Substitutions in an antibody Fv directed at an ORF6N domain-containing protein

The binder, an antibody Fv, covered a patch of helix, strand and loop on an ORF6N domain-containing protein from Enterobacterales. Lysines and arginines lay across this surface, interspersed with isoleucines and histidines. All structures and binding outcomes described here were computed, and none came from an assay.

Target sequence: MPVLEWLGVRVVTTETLARGYGTETIRIRQNHHENKVRFVEGKHFFKVIGDELKNLRVALNYSQNPVSPKARSLILWTERGAARHAKMLETDQ

Starting design: VH: QVQLVQSGAEVKKPGASVKVSCKASGYTFTDYDMHWVRQAPGQRLEWMGDIDPDNNIVGYNQKFKGRVTITRDTSASTAYMELSSLRSEDTAVYYCARGDSAYPYSWGQGTLVTVSS VL: DIVMTQSPLSLPVTPGEPASISCRSRQSHPFLPEDPEYAWYLQKPGQSPQLLIYKISKRFSGVPDRFSGSGSGTDFTLKISRVEAEDVGVYYCFQSSNDTLTFGGGTKLEIK

A model of the two together, with the target as the first chain:
């Protein structure tokens, strides 16, 4: 599977993360929203907006991580961010 | 120098449609998104929708579902907003604004549309 | 939808004094979490709006450093450290989400 990178760091979309953990994207978004102080931008995630997001769409398609053409922002999870979600979302999955 | 020049003021009757144009110059038209925002007299700014002129992808405010159509003509560097089934409460100044997908930041002069019997 | 509520509605200020404007966001659909971007706009009398602050606290190009933004969660503040006559107008807080862009009701800043 092609690797998606942002600022030299391996990252995944919320969709890919949810798929990897066998959960819904809404659960990842809720966990982030409810625990914002425990997720640090630059360490656990990057938020990509505006022109940077427009330029990123090509790489998203190559890495098989398509995002809605209407998206105005995109969260990219680092390995640390993904691991933190997994620990917090330890469900009966 | 970035300029957005909008079409002139219009007076319409209820039930009619209006199409406002926004001609861009001073930048590459397809490099930025174009937003449409209106302001009724004495009221707040209200976002209507936007277009990415490079790929013709449009986002609409659900409040206007079915009444607003946003288009562009890349050869003319011009964006358009058409509002149909006009009501008196659609009386407002309509702005185009160049920006990215998140923020409008270069604004046209505004177009007054008056809807009256 | 996200509702943006500003206070105060009117803000008379003596020149040279500080000013502070508050904004609160509220989700219309409490079961659908949003992660919006937040900004502040100024509309001077007779002019089109202009962007002042984006990403909660970043000044847009050309905006004087007497303007600052702050906030977290649902509560946001715009501060002007020393109000000047050119600062009069209506200030709008703003959010951008995947579905829609929403402005607050506005705060009219006036010189008294």
């Amino acid at each position: 599977m092609p690797v998606l990178e942002w600022l030299g760091v391996r990252v995944v979309t919320t969709e890919t993360l949810a798929r990897g953990y066998g959960t819904e994207t809404i659960r990842i978004r809720q966990n982030h929203h409810e625990n914002k102080v425990r997720f640090v931008e630059g360490k656990h995630f990057f938020k990509v907006i505006g022109d940077e997001l427009k330029n990123l769409r090509v790489a998203l398609n190559y890495s098989q991580n398509p995002v809605s053409p209407k998206a105005r922002s995109l969260i990219l999870w680092t390995e640390r961010g993904a691991a933190r979600h997994a620990k917090m979302l330890e469900t009966d999955q | 120098q970035v300029q957005l020049v909008q079409s002139g003021a219009e007076v319409k009757k209820p039930g009619a449609s209006v199409k406002v144009s926004c001609k861009a110059s001073g930048y590459t038209f397809t490099d930025y998104d174009m937003h449409w925002v209106r302001q009724a007299p004495g009221q707040r700014l209200e976002w209507m929708g936007d277009i990415d002129p490079d790929n013709n992808i449009v986002g609409y405010n659900q409040k206007f579902k079915g009444r607003v159509t946003i288009t562009r003509d890349t050869s003319a560097s011009t964006a358009y907003m058409e509002l149909s089934s006009l009501r008196s409460e659609d009386t407002a100044v309509y702005y185009c604004a160049r920006g990215d997908s998140a923020y409008p930041y270069s604004w046209g002069q505004g177009t007054l549309v008056t809807v009256s019997s | 939808d996200i509702v943006m509520t500003q206070s105060p509605l009117s803000l008379p200020v003596t020149p040279g004094e500080p000013a502070s404007i508050s904004c609160r966001s509220r989700q219309s659909h409490p079961f659908l979490p949003e992660d919006p971007e937040y900004a502040w706009y100024l509309q001077k009398p007779g002019q089109s709006p202009q962007l002042l602050i984006y990403k909660i606290s970043k000044r847009f190009s050309g905006v004087p450093d007497r303007f600052s933004g702050s906030g977290s969660g649902t509560d946001f503040t715009l501060k002007i450290s020393r109000v000047e006559a050119e600062d009069v107008g209506v200030y709008y807080c703003f959010q951008s989400s995947n579905d829609t862009l929403t402005f607050g009701g506005g705060t009219k800043l006036e010189i008294k």

Numbering is sequential along each chain. Binder residues carry the prefix VH or VL, and unprefixed residues belong to the target. In the starting model, VH D50 formed a salt bridge with R72, VH D52 paired with K54, and the acidic CDR-L1 loop engaged K36 and K47. Each step modified the best design so far, called the incumbent, and was compared with it.

In step 1, VH I57F, VH D100T, VL D35T and VL N98Q together appeared detrimental to predicted binding. In the incumbent, VH I57 rested against P69 and VH D100 against G50, while VL D35 paired with K36 and K47 and VL N98 hydrogen-bonded to the backbone of R72 and S73. The variant could not be placed reliably on the target, so the cause remained unresolved and the starting design was kept.

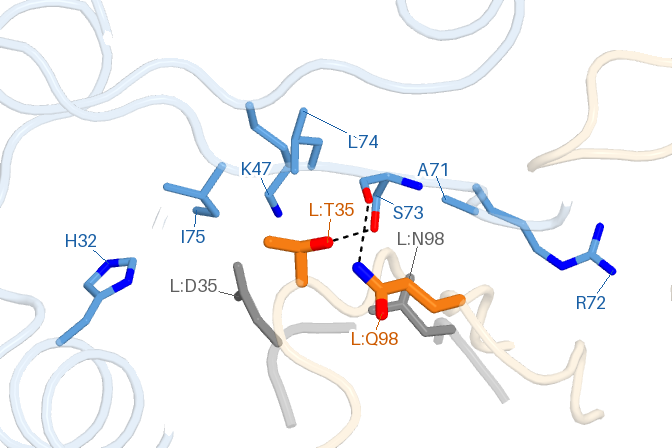
VL D35T and VL N98Q are shown with the old side chains gray, the new ones orange and target residues, including K47, R72 and S73, blue. Each close-up shows one of several predicted models, with close polar atoms joined by dashes; the text follows the consensus of the predictions, so the two can differ.

Following VL S96T and VL S97E in step 2, modelled binding was essentially unaltered. Both new CDR-L3 residues only grazed R72, and the backbone hydrogen bond from VL S97 disappeared. Elsewhere, VH D33 gained a salt bridge to K54 while VL D35 lost one to K47, so gains and losses may have cancelled. Neither substitution was retained.

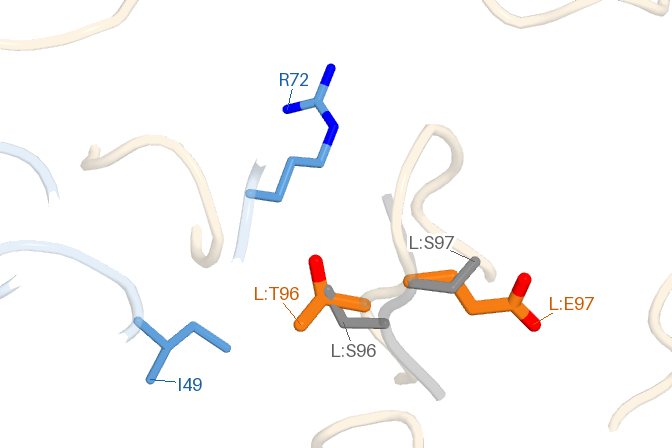
VL S96T and VL S97E are shown with target residues I49 and R72.

After VL F31Y in step 3, the binder was predicted to bind much as before. The phenylalanine in CDR-L1 had made no consistent contact, whereas the tyrosine lay against I26. However, VL P33 lost its contacts with Q30 and H33, possibly offsetting the gain. The incumbent stood.

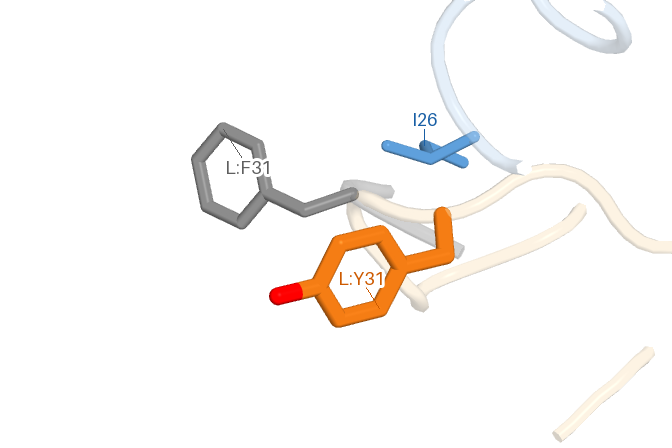
VL F31Y is shown with target residue I26, the old binder superimposed on the new pose.

In step 4, VH T30V with VL D35T appeared harmful to computed binding. VH T30 had made a backbone hydrogen bond to K54, and VL D35 had salt-bridged two lysines, which neutral threonine cannot do. The lost charge was a plausible cause, but no dependable complex emerged and the substitutions were not separated. Both were dropped.

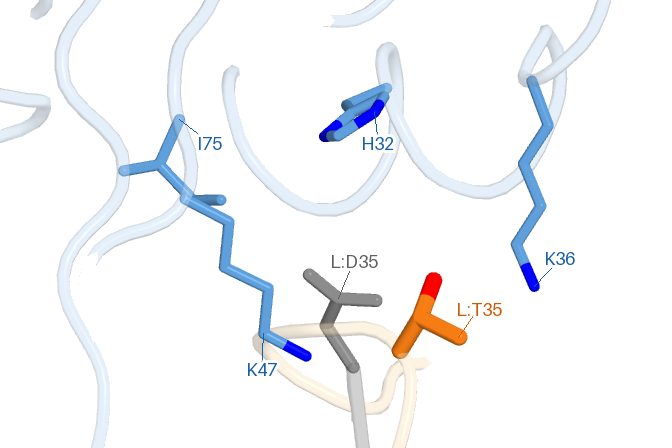
VL D35T is drawn with target residues H32, K36, K47 and I75.

Following VH D54N, VH V58W and VH S101D in step 5, predicted binding was reduced. The first two positions had been peripheral, but VH S101 in CDR-H3 had sat against R72 and made a backbone hydrogen bond to it. That close fit may have favored a small side chain, although the variant's placement was too uncertain to tell. It was discarded.

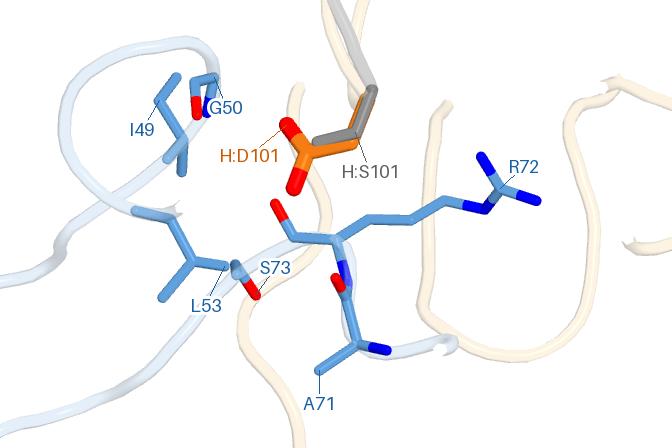
VH S101D is shown with target residues including I49, G50 and R72, the variant superimposed on the earlier design's pose.

After VL E37Q alone in step 6, the binder was expected to bind more loosely. The glutamate had lain against K47 and I49 and formed a salt bridge with K47. Glutamine preserves the size but removes the charge, suggesting that CDR-L1, as then arranged, relied on that pairing. The variant gave no reliable complex and was not kept.

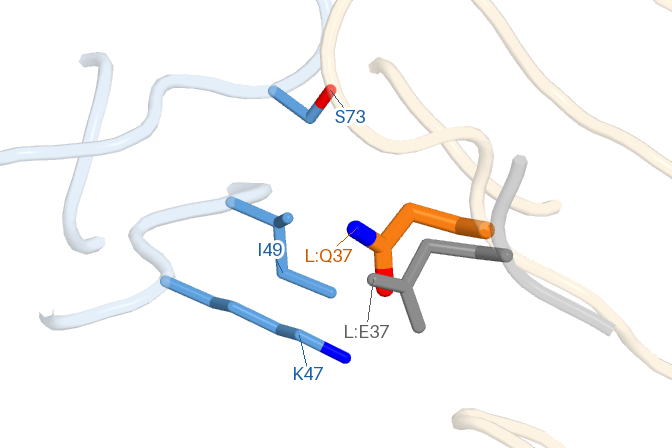
VL E37Q is drawn with target residues K47, I49 and S73.

In step 7, VH T30V, VH D52K and VL S97N appeared detrimental to modelled binding. VH T30 and VL S97 had made backbone hydrogen bonds to K54 and R72, respectively, and VH D52 had paired with K54. A lysine facing that lysine could have turned attraction into repulsion, but no trustworthy structure confirmed this. The incumbent remained.

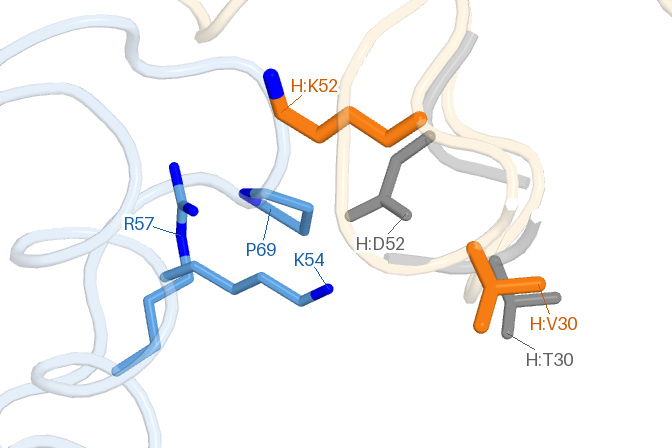
VH D52K and VH T30V are shown with target residues K54, R57 and P69.

Following VH G59L and VL P36L in step 8, computed binding was reduced. VH G59 had lain just within reach of R72, and VL P36 had made a backbone hydrogen bond to K47. The leucines might have crowded these sites or changed the loop shapes. The binding geometry was left undetermined, and both were rejected.

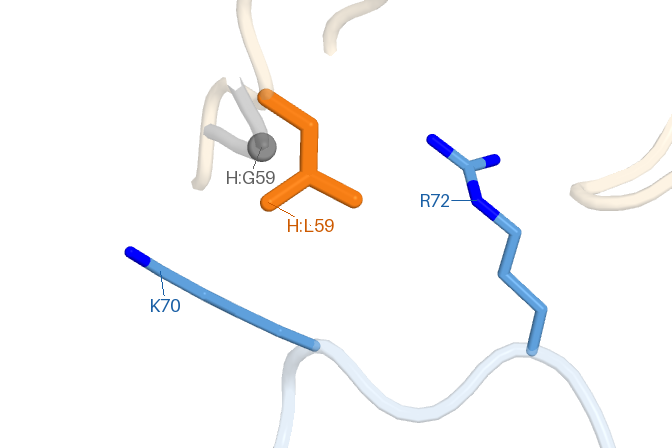
VH G59L is drawn with target residues K70 and R72.

After VL P33E in step 9, the binder was predicted to bind more tightly. The proline had contacted Q30 and H33, whereas the glutamate merely brushed R29. The gains lay nearby, where VL F31 settled against I26 and R29 and made a backbone hydrogen bond to R29. Removing the rigid proline may have let CDR-L1 fit the target helix better, outweighing the loss of a salt bridge and a hydrogen bond to K47. This variant became the incumbent.

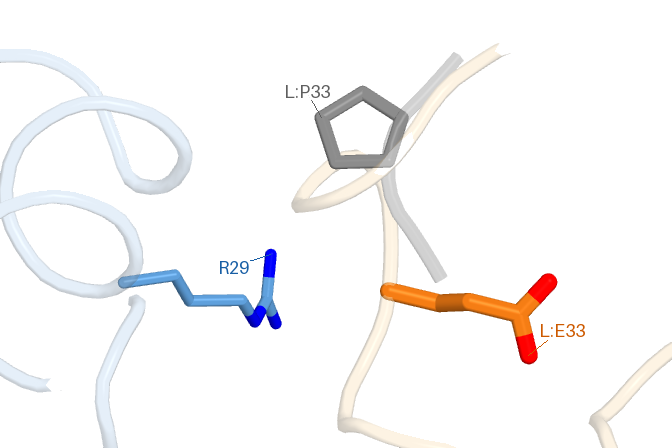
VL P33E is shown with target residue R29, the old binder superimposed on the new pose.

In step 10, VL F31Y, VL E34L and VL P36A appeared strongly beneficial to predicted binding. VL E34 had paired with R29 and contacted L74 and I75, whereas the leucine lay along R29, H32 and H33. The tyrosine kept most of the phenylalanine's helix contacts, and VL A36 made a backbone hydrogen bond to K47 as VL D35 lost one. Nonpolar coverage of the helix was a plausible contributor, though the individual effects were not isolated. All three were carried forward.

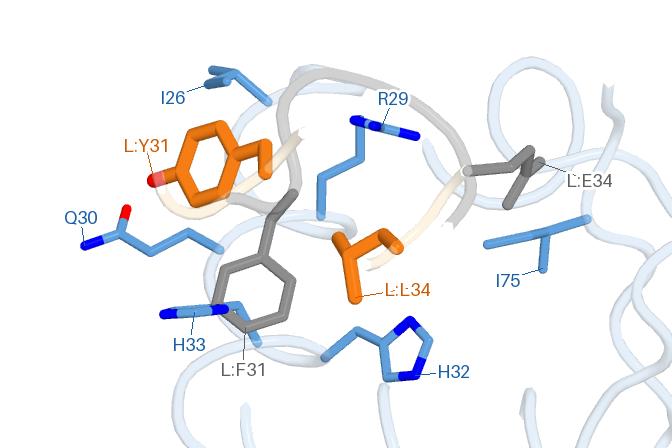
VL E34L and VL F31Y are shown with target residues I26, R29, Q30, H32, H33 and I75, the old binder superimposed on the new pose.

Following VH S101W, VH Y103R and VL N98T in step 11, modelled binding was greatly reduced. VH S101 had bonded to R72, VH Y103 had covered I49, and VL N98 had bonded to the backbone of R72 and S73. Bulk beside R72, a charge against nonpolar I49 or a shorter hydrogen-bonding side chain could each have interfered. The variant could not be positioned with confidence and was dropped.

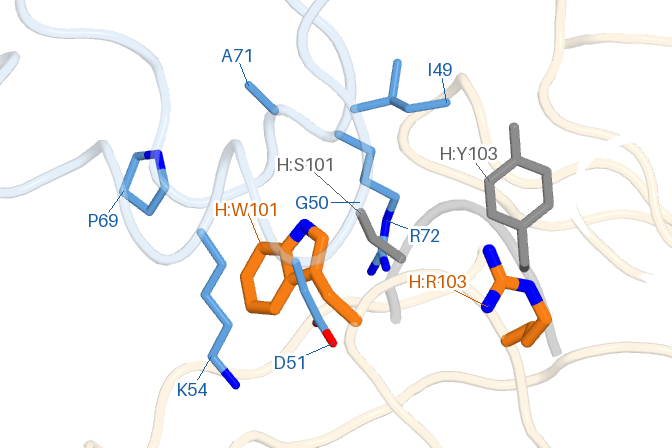
VH S101W and VH Y103R are drawn with target residues including I49, G50, D51 and R72.

After VH T30E, VH S101E, VL D35T and VL E37L in step 12, the binder was expected to bind more loosely. It also sat differently on the target. VL D35 had paired with R29 and VL E37 with K47, but VL T35 now lay against E41 and VL L37 skimmed V40. VH E101 was displaced from R72, and VH E30 had no stable partner. Losing several anchors together may have dislodged the Fv, and the incumbent was kept.

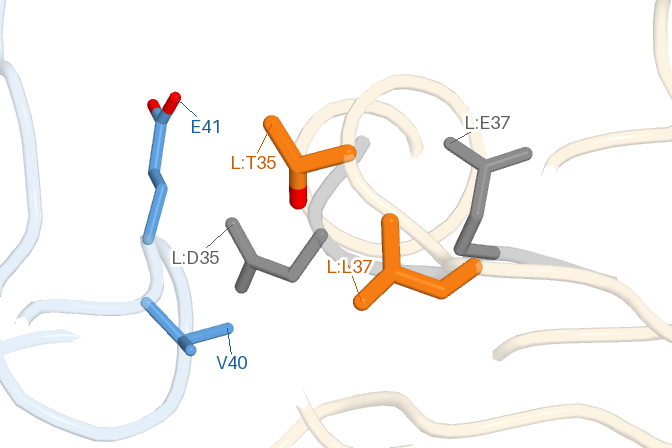
VL D35T and VL E37L are shown with target residues V40 and E41, the old binder superimposed on the new pose.

In step 13, VH Y32H, VL Y31K and VL L101M appeared strongly detrimental to computed binding. VH H32 stayed marginal and VL M101 preserved the contact with R72. VL K31, however, lost the tyrosine's contact with H33 and its backbone hydrogen bond to R29, while VL L34 parted from R29 and VL K55 from E52. Replacing a ring with a positive charge near R29 seemed the likeliest cause, though it was not tested alone. None was retained.

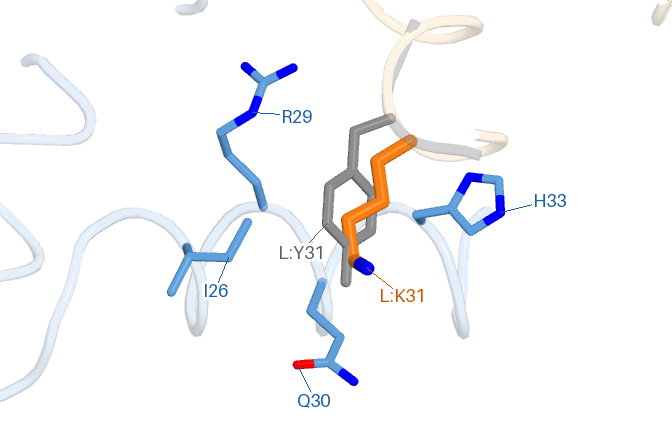
VL Y31K is drawn with target residues I26, R29, Q30 and H33.

Following VH D54E and VL E37T in step 14, predicted binding was enhanced. The longer VH E54 reached K54, taking over the salt bridge from VH D52. VL E37 had paired with K47 but also lay near the like-charged E41, and the threonine gave up both interactions while staying against I49. Relief of that repulsion in the remodelled loop, the new pairing with K54, or both may have helped. Both substitutions entered the incumbent.

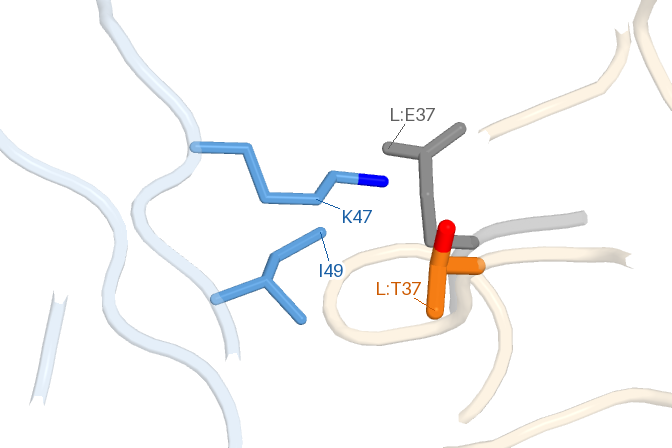
VL E37T is shown with target residues K47 and I49.

After VH I57V, VL I56L, VL S97D and VL D99K in step 15, the binder was predicted to bind more tightly. The valine contacted P69 and K70 as the isoleucine had, VL L56 made no lasting contact, and VL D97 and VL K99 only skirted R72. The contacts did not explain the gain. All four were carried forward.

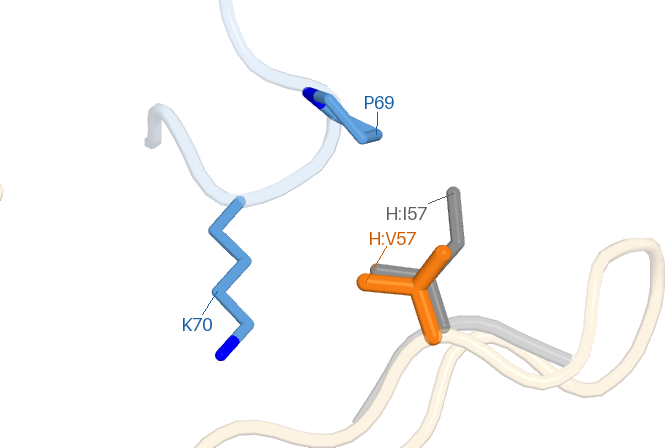
VH I57V is drawn with target residues P69 and K70.

In step 16, VH D31A, VH S101R and VL Y31A appeared severely detrimental to modelled binding. All three positions kept their backbone hydrogen bonds. VL A31, however, lacked the ring that had covered I26, R29, Q30 and H33, and VH R101 brought a positive charge close to R72 despite gaining a bond to the P69 backbone. Either change could have driven the loss, and the variant was rejected.

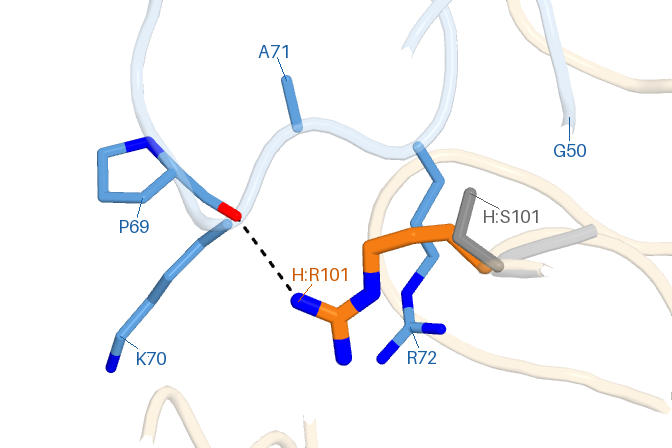
VH S101R is shown with target residues G50, P69, K70, A71 and R72.

The best design overall was that of step 15, predicted to bind far better than the start through a confidently modelled interface. It carried VH D54E, VH I57V, VL F31Y, VL P33E, VL E34L, VL P36A, VL E37T, VL I56L, VL S97D and VL D99K.

Final design: VH: QVQLVQSGAEVKKPGASVKVSCKASGYTFTDYDMHWVRQAPGQRLEWMGDIDPENNVVGYNQKFKGRVTITRDTSASTAYMELSSLRSEDTAVYYCARGDSAYPYSWGQGTLVTVSS VL: DIVMTQSPLSLPVTPGEPASISCRSRQSHPYLELDATYAWYLQKPGQSPQLLIYKLSKRFSGVPDRFSGSGSGTDFTLKISRVEAEDVGVYYCFQSDNKTLTFGGGTKLEIK

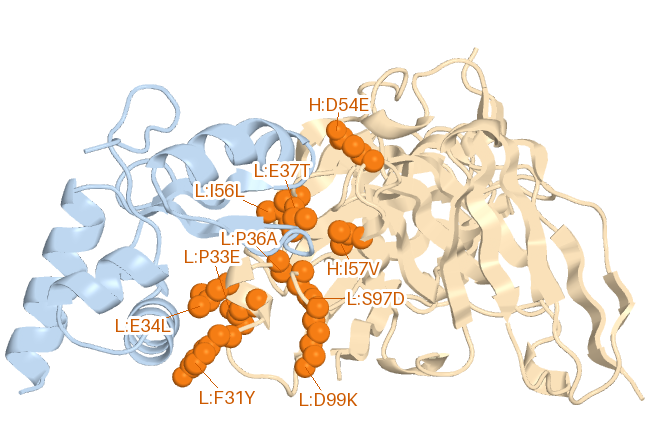
The whole final complex is shown with the target pale blue, the binder pale orange and the side chains that differ from the start as orange spheres.

The predictions favored a CDR-L1 that lay along the target helix from I26 to H33, with an aromatic ring at VL 31, leucine at VL 34 and glutamate in place of proline at VL 33. Acidic VL E33 and VL D35 met K36 and R29, VL K55 met E52, and neutral VL T37 rested on I49. The other anchor was R72, held by acidic VH D50, hydrophobic VH W47 and VL L101, small VH S101 and the hydrogen-bonding amide of VL N98. The predictions disfavored every variant that enlarged VH S101, removed the ring at VL 31, neutralized VL D35 or replaced VL N98, although each of these changes came with others. Charge appeared to matter locally, since neutralizing VL E37 was unfavorable in the original loop but accompanied a predicted gain in the remodelled one.